# Tuning a nanobody against a toxin-antitoxin repressor

The surface this nanobody covered was a patch of beta strands, bordered by helical segments and a loop in which two tyrosines flanked a proline. It belonged to the cytotoxic translational repressor of a toxin-antitoxin stability system. All structures and binding effects here were computed with a model, not measured.

Target sequence: MTDVKYTEQAIGHLENLDPQVADRVMNKVDEATDWTEHRLERLSGYPYYKLRAGDYRAIITWDRDDNVLIVEAIGHRRNVYDRHLPP

Starting nanobody: QLQLVESGGGLVQAGGSLRLSCTASGSNGDMGWFRQGPGKEREFVAVIYAISGSTYYVDSVKGRFTISRDNAKNTLYLQMNSLKSEDTAVYYCAALDITVINIHVYWGKGTRVTVSS

A model of the two together, with the target as the first chain:
Amino acid sequence: MTDVKYTEQAIGHLENLDPQVADRVMNKVDEATDWTEHRLERLSGYPYYKLRAGDYRAIITWDRDDNVLIVEAIGHRRNVYDRHLPP
Amino acid sequence: QLQLVESGGGLVQAGGSLRLSCTASGSNGDMGWFRQGPGKEREFVAVIYAISGSTYYVDSVKGRFTISRDNAKNTLYLQMNSLKSEDTAVYYCAALDITVINIHVYWGKGTRVTVSS
């Protein structure tokens, strides 16, 4: 069974969201623990996963040794994925 | 200011080993290695995550490459064993910064690895 942890940064992000949005994000993360490789989209070219929750995204690392999803950052989709190939 | 300085590249025969180093003054975040082979796009090789200490590798190097970090020396390492010609590339040390929801990458200058048959 895959566990979930939130970093202090991610907790801060959740605290800045409307409670209903925060609940939806957390529920989507919980759903991903059942089908981790099928529910998480890899960020192209980077060692991070993206999880979609409506207009929001979570950036996730997967600690395979402990079988834990670590939620690193949460934010609006407009702000999440434009850094895939720096100069 | 963040500075990333790679060393340890060179010419090696297939099956050989090299150890790359990167001095990473000023980095507290995730650190990793990327590479760019002749005529190819830069690709991810390995990362060590700052918070968990976990490592992750691209499939083509699993079991052959080991990333490690010595925080006392501010140095990132990549031990490359059982090298193949397809590993020929410029290897870049990278600091990965996940702010708010963006990934920003700080790059070193690169160190060249050539694997001959």

Numbering runs sequentially along each chain, without an antibody scheme, and residues are the nanobody's unless attributed to the target.

At the start, F34 and V105 lay against target Y46, F44 and V47 against target P47, and D30, Y49, L96, I98 and I103 around target Y48. Each mutant was built from and compared with the baseline, meaning the best design so far.

## V47->P/Y49->W/V100->I

Here's what V47->P/Y49->W/V100->I did to this binder: it sharply lowered predicted affinity. V47 had touched target P47, Y49 had hydrogen-bonded to that proline's backbone, and V100 had only grazed the surface. The mutant could not be placed reliably. Proline may have distorted its strand, or tryptophan may have fitted poorly, but the changes were not separated.

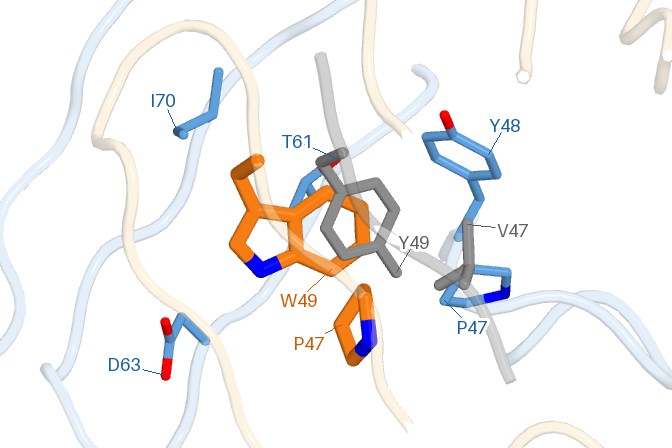
Y49->W and V47->P near target P47, Y48 and T61, with old side chains gray, new ones orange and target residues blue. Only one of the repeated predictions is pictured each time, with dashes for its possible hydrogen bonds; the discussion ignores those that don't recur across predictions.

## I51->F

I51->F strengthened predicted binding to the target. Isoleucine had reached only target T7, whereas phenylalanine also met target K5 and I70. The larger ring probably covered more nonpolar surface across these strands, although I101 lost contact with target N79. This mutant became the baseline.

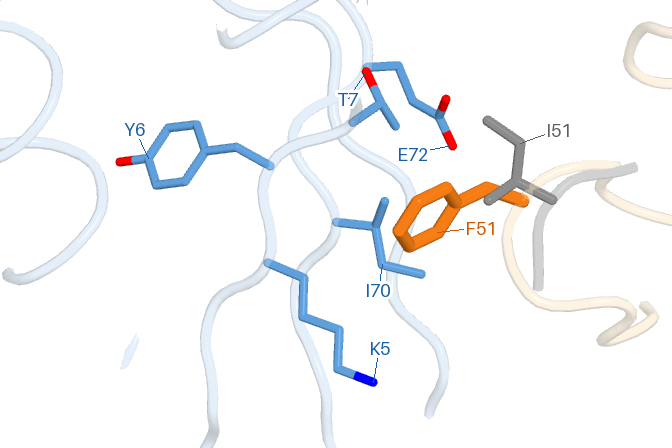
I51->F beside target K5, T7 and I70.

## Y49->H/N102->Q/H104->E

With Y49->H/N102->Q/H104->E, the modelled complex seemed far more loosely bound. Y49 had hydrogen-bonded to the backbone of target P47, N102 to that of target Y81, and H104 had rested on target H84. No dependable binding arrangement emerged, so the loss could not be traced to any one change.

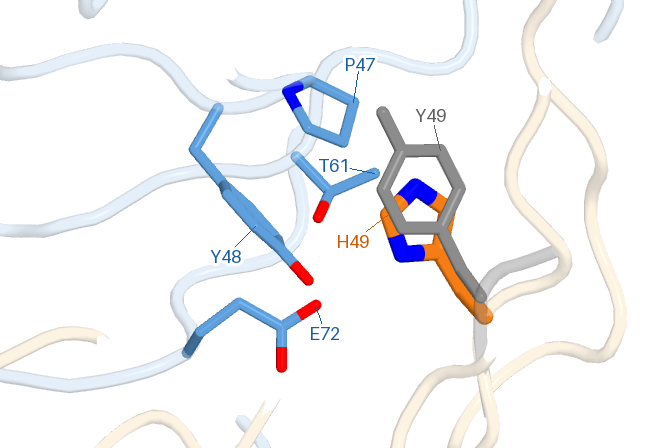
Y49->H near target P47, Y48, T61 and E72.

## N28->T

Predicted binding after N28->T remained comparable. Neither asparagine nor threonine made lasting contact with the target, so this polar swap apparently had little to influence. The baseline kept N28.

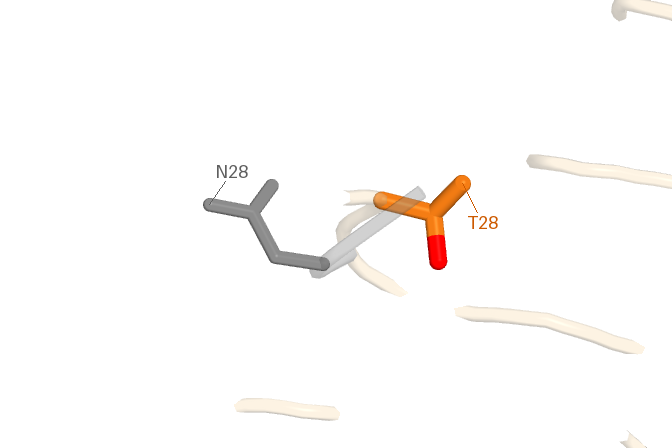
N28->T, with no target residue close enough to draw.

## I101->Y/I103->S/H104->W

I101->Y/I103->S/H104->W greatly lowered predicted affinity. I101 had nestled against target R57, I74, G75 and V80, I103 against target L43, Y46 and Y48, and H104 against target H84. The mutant's placement was uncertain. Added bulk at 101 or 104 and lost hydrophobic surface at 103 were all plausible causes.

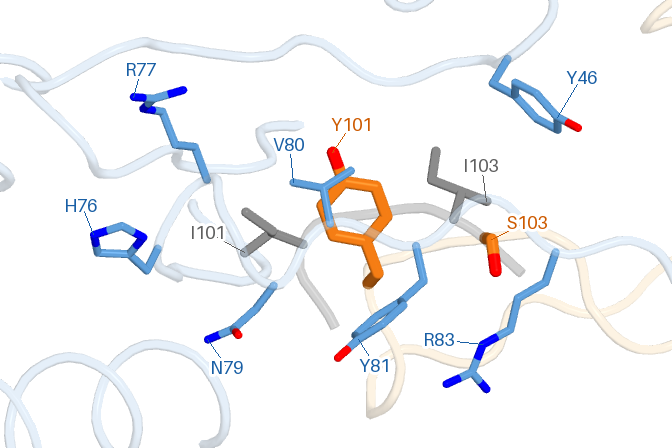
I101->Y and I103->S overlaid on the baseline's pose, near target Y46, H76, N79 and V80.

## V105->Y

V105->Y weakened computed binding. Both side chains touched target Y46, but in the mutant I103 no longer did, and H104 left target H84. The bigger ring may have crowded its neighbours without finding a new partner.

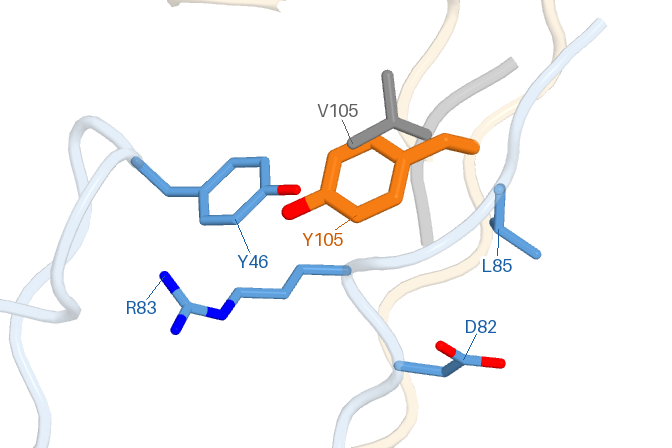
V105->Y near target Y46, D82, R83 and L85.

## F51->L/S54->K/I101->F

With F51->L/S54->K/I101->F, the predicted complex seemed more loosely bound. S54 had only brushed target D63, while K54 leaned on it and formed a salt bridge with target D66. However, L51 kept only target T7, and F101 traded the whole patch around target I74 for target R78. The lost packing probably outweighed the new charge pair.

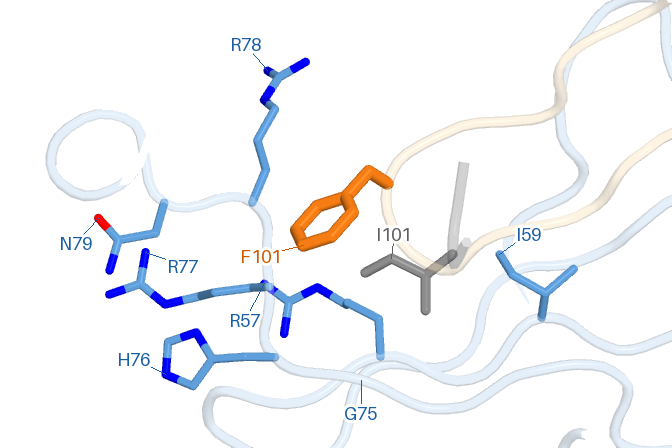
I101->F near target R57, I59, G75 and R78.

## G29->Y

Modelled binding after G29->Y stayed about the same. Tyrosine added a large ring, yet engaged the target no more steadily than glycine had. H104 lost contact with target H84 at no evident cost, and the baseline stood.

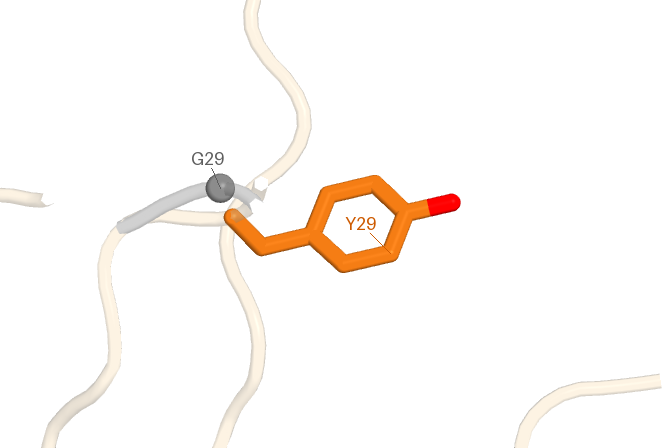
G29->Y, with no target residue within drawing range.

## I103->L

Here's what I103->L did: it kept predicted affinity roughly unchanged. Leucine held on to target Y46 and Y48 but lost target L43, and H104 again left target H84. A similar hydrophobic side chain against the tyrosines seemed sufficient. The baseline retained I103.

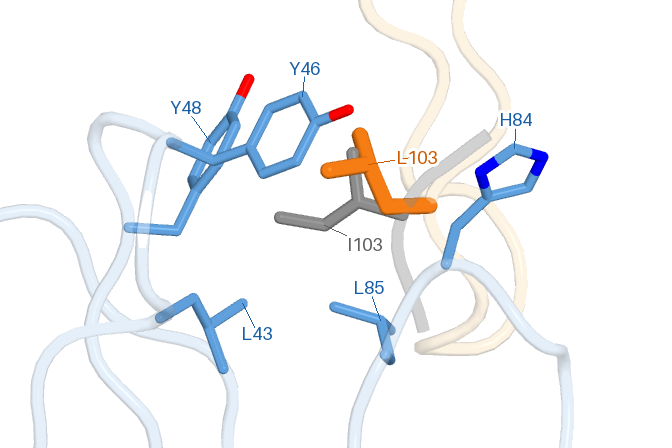
I103->L beside target L43, Y46 and Y48.

## L96->W

L96->W greatly weakened predicted binding. Leucine had touched target Y48; tryptophan kept that contact, added a hydrogen bond to it and reached target P47. Elsewhere, F51 lost target K5, H104 lost target H84, and D30 moved away from the like-charged target E72. The bulky indole may have shifted the nanobody's seating, though the contacts alone did not explain so large a drop.

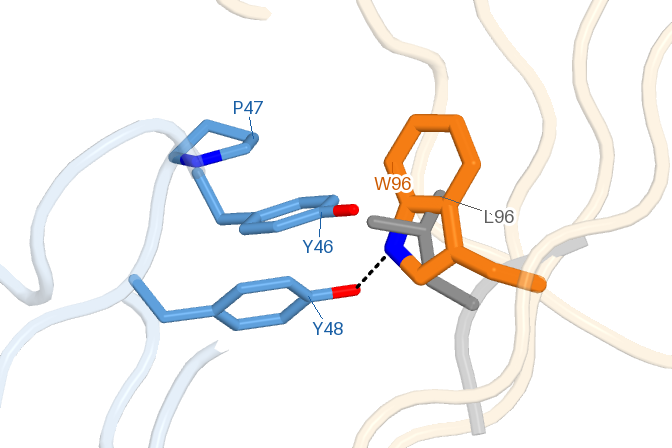
L96->W beside target Y46, P47 and Y48.

## D30->S/F51->I/I103->L

With D30->S/F51->I/I103->L, the computed complex seemed much more loosely bound, and no trustworthy arrangement was found. D30 had hydrogen-bonded to target Y48, despite sitting near the negative target E72. Since I103->L alone had been tolerated, suspicion fell on shortening D30, removing the F51 ring from target K5, T7 and I70, or the changes acting together.

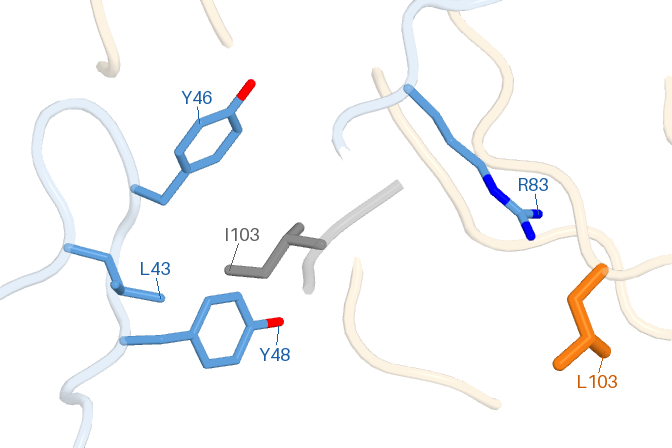
I103->L overlaid on the baseline's pose, near target L43, Y46 and Y48.

## G29->Y/T99->I/V100->T

Predicted binding after G29->Y/T99->I/V100->T improved. Position 29 still had no stable partner, and I99 gave up threonine's faint contact with target Q9 and H13. T100 skimmed target H13 and A73, where valine had skimmed only the latter, while H104 lost target H84. These contacts did not explain the gain. G29->Y alone had been neutral, which pointed to the other changes or the combination. All three entered the baseline.

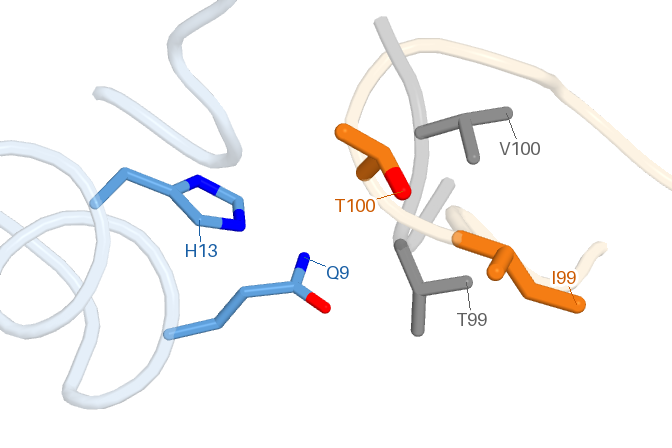
V100->T and T99->I near target Q9 and H13.

## S52->R

S52->R kept expected affinity about level. Serine had lightly touched target D63 and I70. Arginine lay against target I70 and formed salt bridges with target D63 and D66, but also approached the positive target K5, while Y56 lost its hydrogen bond and packing with target R42. Gains and losses may have cancelled, and S52 stayed.

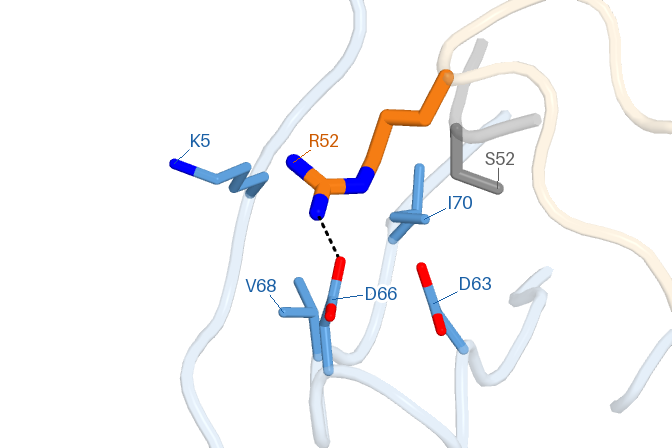
S52->R among target K5, D63, D66 and I70.

## D97->F

D97->F strengthened modelled binding. Neither residue touched the target consistently, so direct contacts offered no explanation. Replacing a charge with an aromatic ring might have favored a useful shape of the long loop carrying I98, I101 and I103. The change joined the baseline.

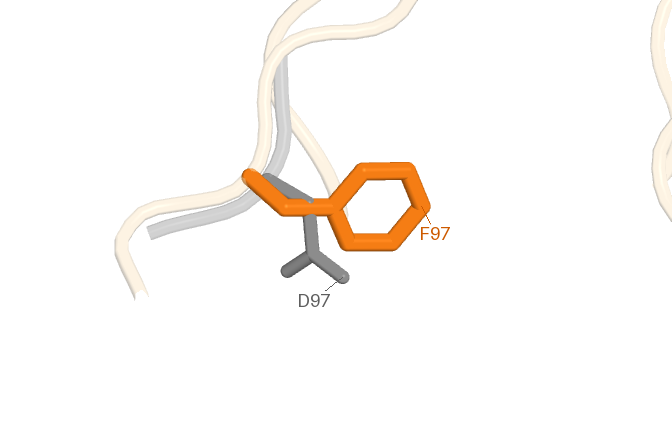
D97->F, with no target residue near enough to show.

## N102->F

With N102->F, the predicted complex seemed just as tightly bound. Phenylalanine exchanged asparagine's contact with target V80 for target N79 and Y81. F97 and Y106 reached target P86, and I101 gained target R77 but lost target I59. The rearrangement brought no clear benefit and was not kept.

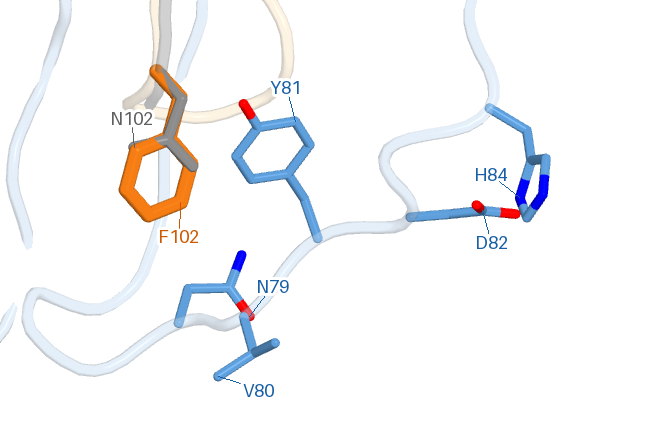
N102->F near target N79, V80 and Y81.

## N102->S

Computed binding after N102->S remained comparable. Serine let go of target V80 and only grazed target D82. With both a small polar residue and a large aromatic one tolerated, this position seemed to contribute little. The baseline kept N102.

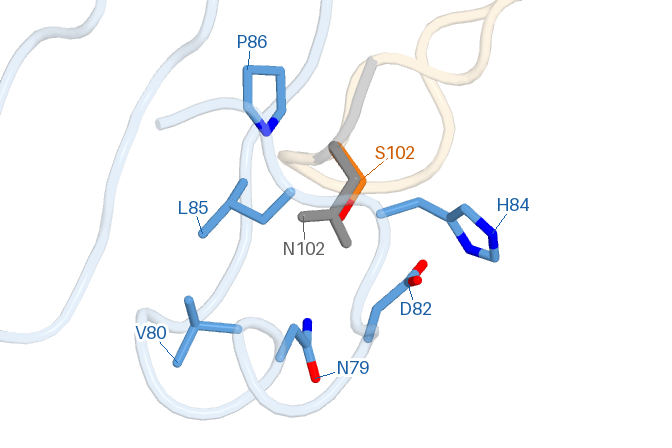
N102->S near target N79, V80 and D82.

## I101->Q

Here's what I101->Q did to this binder: it lowered predicted affinity. Glutamine kept target R57 and I59, reached target R77 and hydrogen-bonded to the backbone of target H76. But it lost target I74, G75, N79 and V80, and Y56 stopped resting against target R42. The polar bond apparently could not replace isoleucine's close hydrophobic fit.

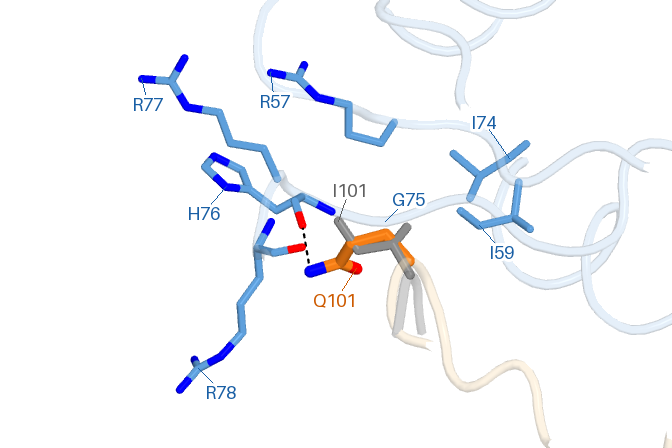
I101->Q near target R57, I59, I74, H76 and R77.

## The resulting nanobody

The best design carried G29->Y/I51->F/D97->F/T99->I/V100->T. It was predicted to bind far better than the start, with a confidently modelled interface.

Final sequence: QLQLVESGGGLVQAGGSLRLSCTASGSNYDMGWFRQGPGKEREFVAVIYAFSGSTYYVDSVKGRFTISRDNAKNTLYLQMNSLKSEDTAVYYCAALFIITINIHVYWGKGTRVTVSS

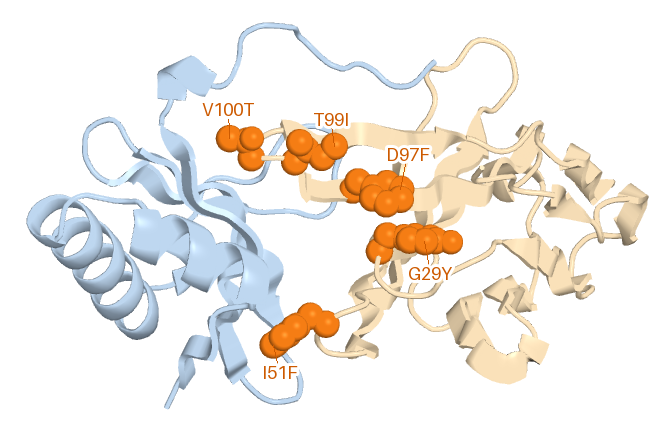
The whole final complex, with the target pale blue, the nanobody pale orange and side chains that differ from the start as orange spheres.

## What this target wants from a binder

The predictions favored enclosing target Y46, P47 and Y48 with hydrophobic side chains: F34, F44, V47, L96, I98, V105 and either isoleucine or leucine at 103. Hydrogen bonds accompanied them, from D30 to target Y48, Y49 to the backbone of target P47, Y56 to target R42, and the I98 backbone to target Q9.

On the strands, they favored an aromatic ring at 51, spanning target K5, T7 and I70, and a branched aliphatic residue at 101, against target I59, I74 and nearby V80. They also preferred F97 and the Y29/I99/T100 combination for reasons the contacts left open, while position 102 was permissive.

The predictions argued against large aromatics at 96 and 105 and against glutamine at 101. Mutants that added salt bridges or hydrogen bonds while giving up existing packing brought no predicted gain, so preserving the hydrophobic fit looked like the first priority on this surface.